# Changing a minibinder against a phasin, residue by residue

The starting design is a 65-residue minibinder, two helices joined by a loop, that lies against a largely helical surface of a phasin protein from Insolitispirillum peregrinum. All structures and binding outcomes here come from computation, not measurement.

Target: MSDIDLQDLSKAELIALIQRNIPFFRPTHLLEVRINTLERKATAAFDAYVCASKRSRDAAQPLQQAWAAFRSEGSPAALETATKKQLEWDTAHTEANKHYAQYTRLENAAHQLRTKLLTL

Starting design: GPGQTPAELERDRQELISAMREYDSAYDAFVNRDDTDPDLEDRLEARAAAAYDNLLRTYRIIKAR

In silico complex, binder last:
């Protein structure tokens, strides 16, 4: 939205305003906005991947300990604990994979638009 | 151009304003889009590109008057 009410401008002033701003109205500017949006989302997806990967790594020792306890005790309670820890690790690992796939998709889309921009 | 009546000048002025407002609206819709829908993104980009072409065409025609 312009800071200026267009109804206050003469024909000549409108022509001058448009002439000054034509470079900023070009469709290539819209491609640049799309690229920037995709890159910001790719960064967010990568950050989410890093966080989920850390949760998966942090879950590894409790998971290993729970299975060791089940192998030693053989009790239904030890099995239940090991199974819950396995689900926690699997969930974090799956989440990390989803975020990395999202990151890759967004980077590829941004690259495709950068290539299109270079041909304009 | 030279010798335009006040009514002709006002018509030209309103055509420029209308074209600028449509471009501004199309651009705002694109920037504020829900970007989880690729078909919507394509439609809004196409609308903004069409609005740009119309603005440029209107500007060139009216500037020559």

At one end, binder D12 pairs with target K11, and binder R13 hydrogen-bonds to target Q7 and L9. In the middle, binder L16, I17, M20, L55 and Y59 cover a hydrophobic patch around target L6, L14, I18, I22 and F25. At the far end, binder Y27 and F30 meet target L30, while binder E41, D42 and E45 form salt bridges with target R34.

Each variant is made from the best design so far and compared with it. Changes always refer to binder residues.

## Y27->E

Y27, in the first helix, hydrogen-bonds to target H29 and rests against target L30. Glutamate here is expected to hurt. It only grazes H29, and its short, charged side chain probably cannot replace the ring's cover of L30.

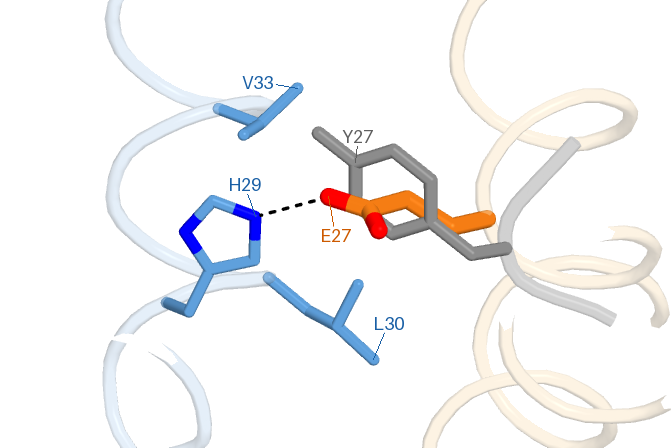
Y27->E near target H29, L30 and V33, with the old side chain gray, the new one orange and target residues blue. In every panel, a dashed line is a polar contact in that particular model; only those that persist from model to model count as bonds in the text.

## R13->Q/L55->P

R13 bonds to the side chain of target Q7 and the backbone of target Q7 and L9; L55, in the second helix, touches target I18 and F25. Predicted affinity is much lower, with no reliable placement of the binder. Glutamine has less reach than arginine and proline can disrupt a helix, so either could contribute.

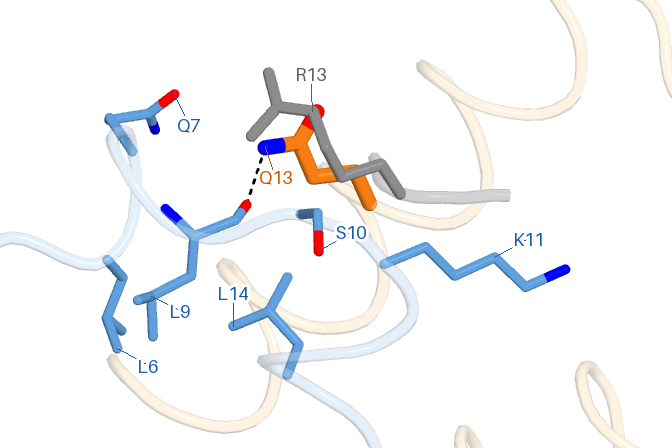
R13->Q beside target Q7, L9, S10 and L14.

## Q14->Y/L16->W

In the first helix, Q14 hydrogen-bonds to target Q7 and L16 lies against target L14. The pair is computed to be strongly unfavorable. The binding pose becomes uncertain, perhaps because two large rings crowd a close-fitting region.

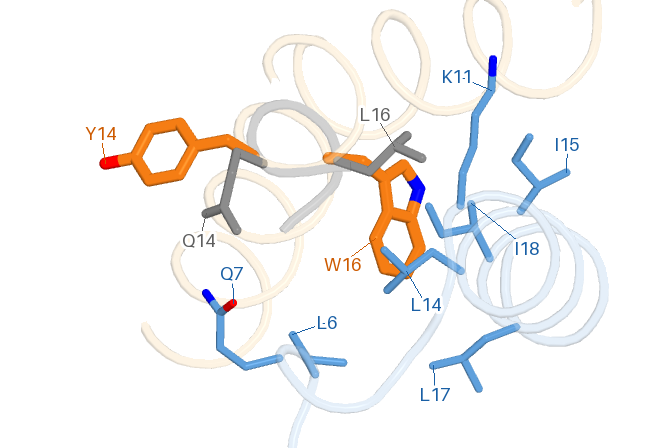
Q14->Y/L16->W laid onto the earlier design's pose, near target Q7, L14 and I18.

## L16->Y

This time only L16, the contact with target L14, changes. Tyrosine is expected to hurt badly, and again no dependable pose emerges. Both variants with a ring here suggest that the space suits a smaller, aliphatic side chain.

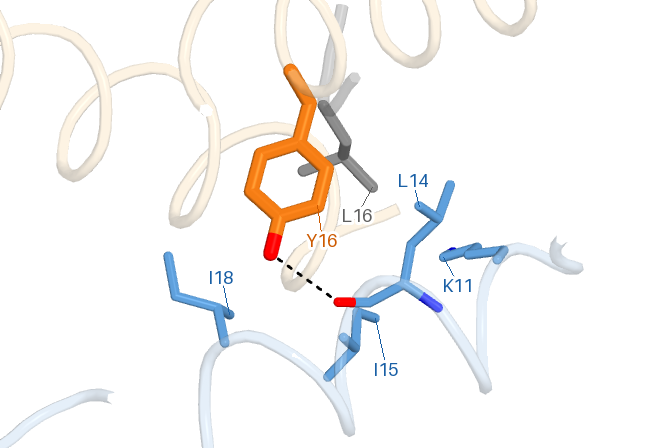
L16->Y among target K11, L14, I15 and I18.

## A48->G

A48, in the second helix, just brushes target L30. Predicted affinity is about the same, and the change is not kept. Glycine remains in marginal contact, so the methyl group apparently contributes little.

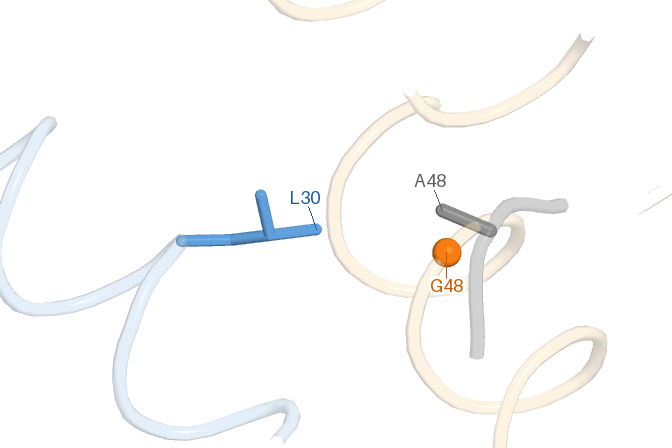
A48->G next to target L30.

## E45->D/Y52->Q

Also in the second helix, E45 forms salt bridges with target R34 and K116, and Y52 lies over target F25, R26 and P27. The pair is computed to be neutral and is set aside. D45 touches R34 but loses both bridges, while Q52 touches F25 and bonds to its backbone. Either the lost contacts matter little or the new ones offset them.

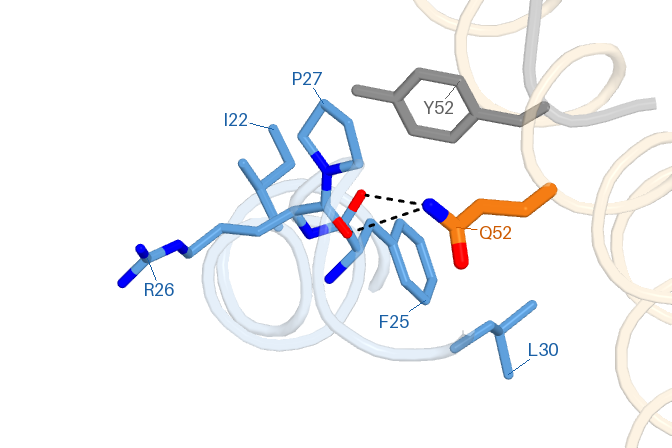
Y52->Q near target F25, R26 and P27.

## R13->F/K63->I

R13 holds its hydrogen bonds to target Q7 and L9, and K63, near the binder's C-terminus, touches target I15. These changes are expected to hurt greatly, leaving no trustworthy pose. Phenylalanine cannot make arginine's bonds, a plausible cause, although I63 may share the blame.

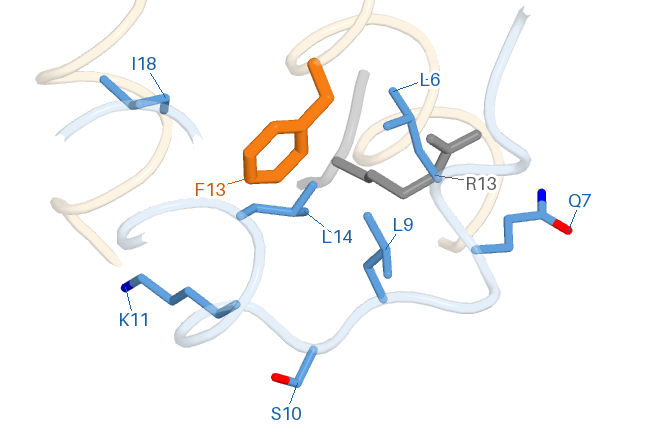
R13->F near target Q7, L9 and L14.

## L55->V

L55 sits against target I18 and F25. With valine, predicted affinity is far lower and the binder has no settled position. Valine is shorter and less suited to helices, which may weaken this central contact.

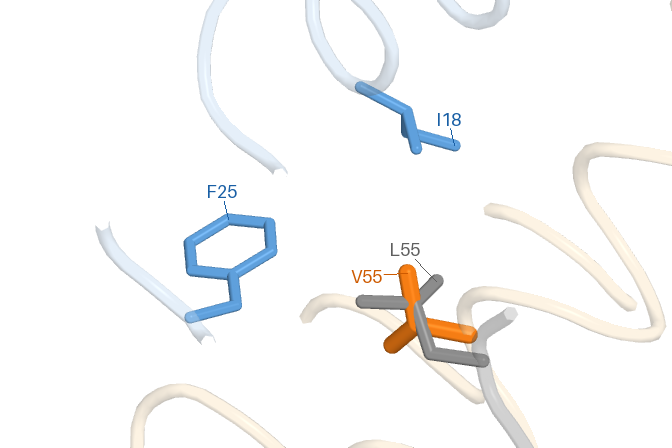
L55->V laid onto the earlier design's pose, beside target I18 and F25.

## L9->K/L55->P

Binder L9 skims target K11, while L55 meets target I18 and F25. The combination is computed to be unfavorable. K9 and P55 keep those contacts, but binder D42 loses its bridge to target R34 and binder Y59 leaves target I22. Proline may distort the second helix, though the contacts do not explain why this variant suffers less than the valine one.

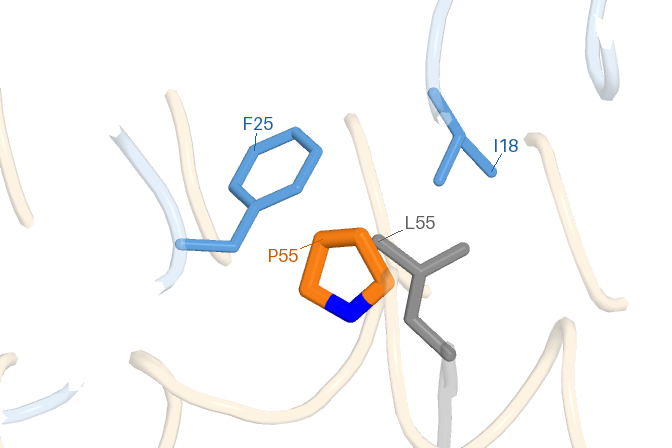
L55->P beside target I18 and F25.

## R13->W

Here R13, with its bonds to target Q7 and L9, changes alone. Predicted affinity is much lower, and no credible pose is found. All three replacements tried fit the idea that this site needs arginine's reach and multiple hydrogen-bond donors, though only this variant isolates the position.

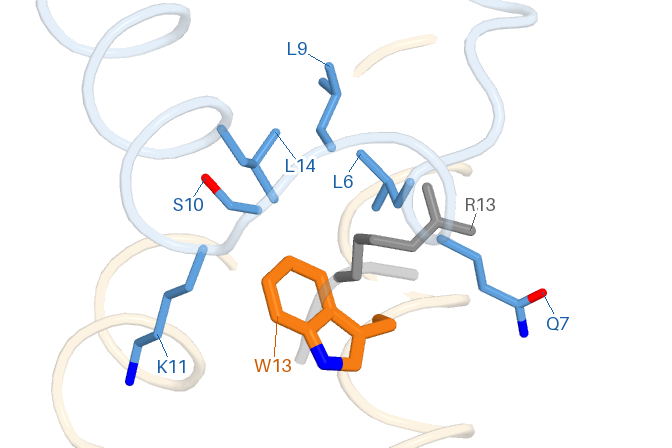
R13->W near target Q7, L9, S10 and L14.

## D42->L

D42, early in the second helix, forms a salt bridge with target R34. Leucine is expected to hurt. It makes no lasting contact with the target, so the charge pair seems to be lost with nothing in return.

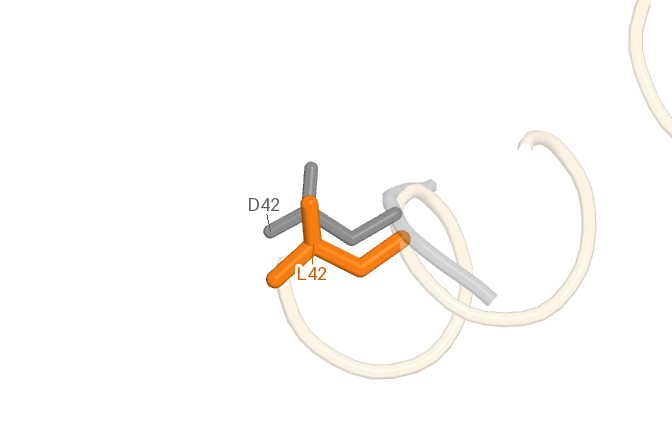
D42->L with the old binder laid onto the new pose, and no target residue close enough to draw.

## M20->L

M20, midway along the first helix, touches target L6, L17 and I18. The change is computed to be favorable and is carried forward. L20 keeps L6 and I18, gives up L17, and reaches target M1 and F25. Leucine is just as hydrophobic but less flexible, and may settle into this patch more readily.

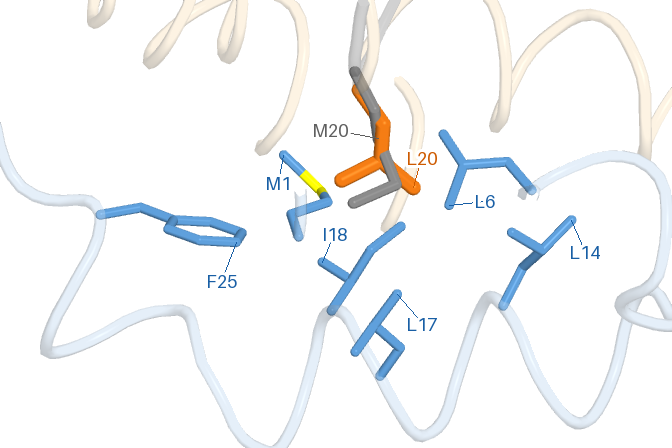
M20->L among target M1, L6, L17, I18 and F25.

## Y52->R

Y52 covers target F25, R26 and P27. With arginine, predicted affinity is higher, making this the best design so far. R52 touches only F25, while binder E45 and A48 now rest against target L30. A small shift in seating may be responsible, but the contacts offer no clear explanation.

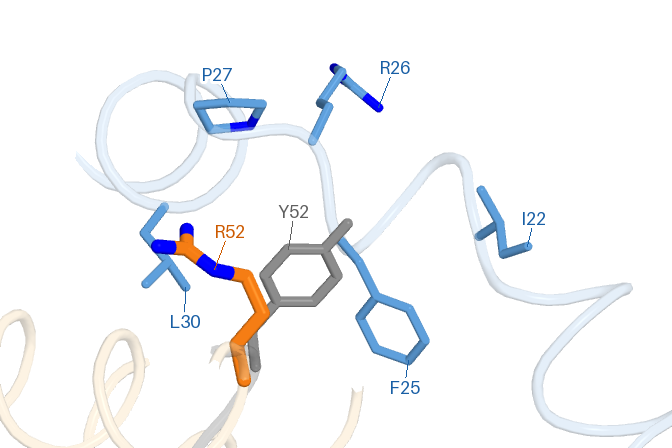
Y52->R near target F25, R26 and P27.

## Y27->F/E45->W

Y27 bonds to target H29 and touches target L30; E45 touches L30 and pairs with target R34. Together the changes are expected to help, and both are kept. F27 contacts target H29, L30 and V33, while W45 spreads across target P27, L30, L31, K116 and L120. Burying this mostly nonpolar surface probably outweighs the lost polar bonds, although neither change can be credited alone.

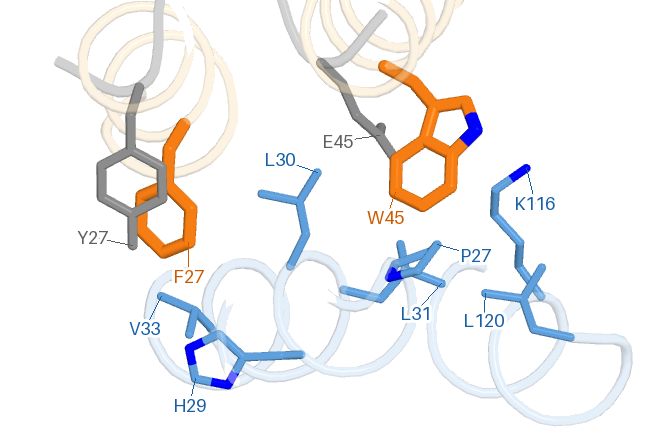
Y27->F/E45->W with target P27, H29, L30, L31, V33, K116 and L120.

## F27->Y/K63->E

F27 lies against target H29, L30 and V33, and K63 against target I15. Predicted affinity is lower, so the previous design stands. Y27 retains only L30, E63 hydrogen-bonds to target Q19, and binder Y59 loses target I15 and I22. Reduced hydrophobic contact at either site could be the cause.

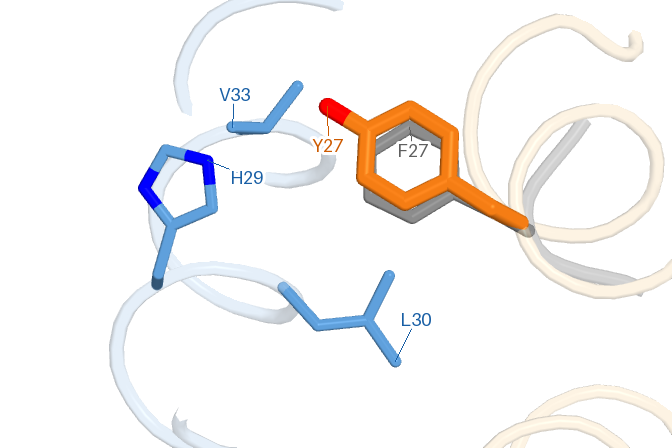
F27->Y beside target H29, L30 and V33.

## R33->A/D35->E

R33 and D35, in the connecting loop, both make backbone hydrogen bonds with target R34, and R33 brings its own positive charge close to that arginine. The pair is computed to be favorable and joins the best design so far. A33 keeps the backbone bond, and E35 now touches target L106. Relief of charge repulsion is a likely reason, but the longer glutamate may also contribute.

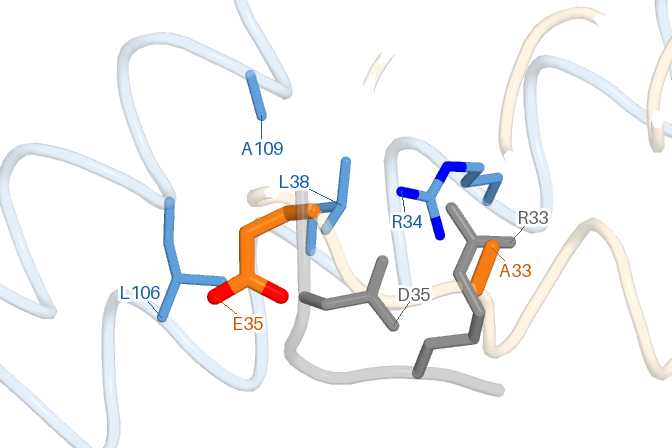
R33->A/D35->E near target R34, L38, L106 and A109.

## F30->I/I62->F

F30, late in the first helix, contacts target L30, L31 and R34; I62, late in the second, touches target K11. This variant is expected to hurt severely and is dropped. I30 keeps only R34. F62 adds target L14 and I15, but binder Q4 and D12 lose their bonds to K11. Uncovering the two leucines, disturbing K11, or both may account for the loss.

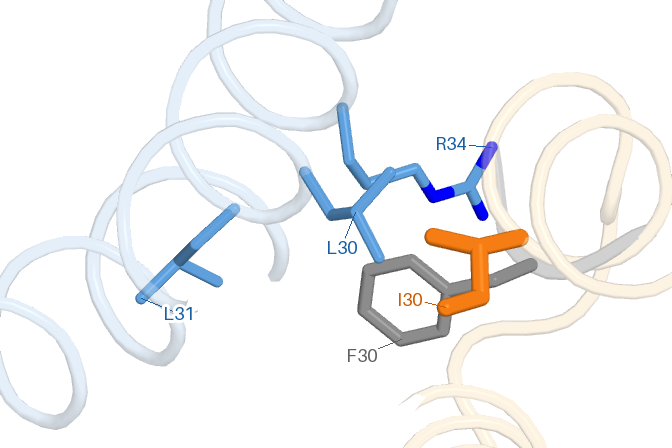
F30->I beside target L30, L31 and R34.

## The resulting design

The best design overall carries M20->L/Y27->F/R33->A/D35->E/E45->W/Y52->R. Its predicted affinity is far higher than that of the start, and its interface is modelled with confidence.

Final design: GPGQTPAELERDRQELISALREYDSAFDAFVNADETDPDLEDRLWARAAAARDNLLRTYRIIKAR

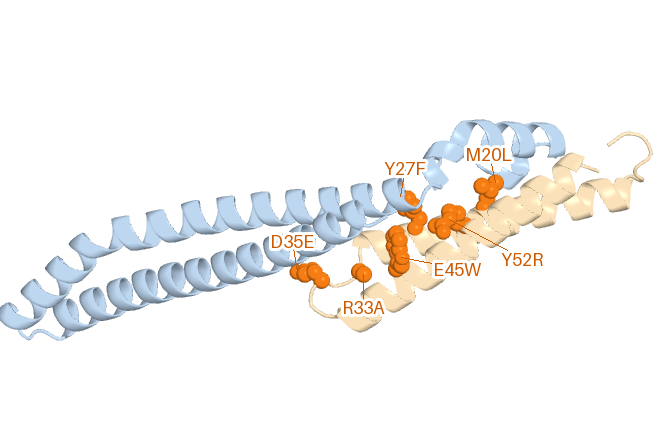
The whole final complex, with the target pale blue, the binder pale orange and side chains that differ from the start as orange spheres.

## What this target wants

The predictions favor arginine at binder position 13, bonding to target Q7 and L9, with binder Q4 and D12 engaging target K11 nearby. Over the central hydrophobic patch they favor leucines at binder positions 16, 20 and 55, flanked by binder I17 and Y59. Arginine does better than tyrosine at position 52, for unclear reasons.

Around target L30, the favored design has aromatic rings at binder positions 27, 30 and 45, with tryptophan reaching as far as target L120. Near target R34, it keeps acidic residues at binder positions 41 and 42 and has no positive charge at 33.

The predictions argue against replacing binder R13, putting rings at 16, valine or proline at 55, glutamate at 27 or leucine at 42. They also disfavor shrinking binder F30 while enlarging I62, even though the larger ring adds contacts.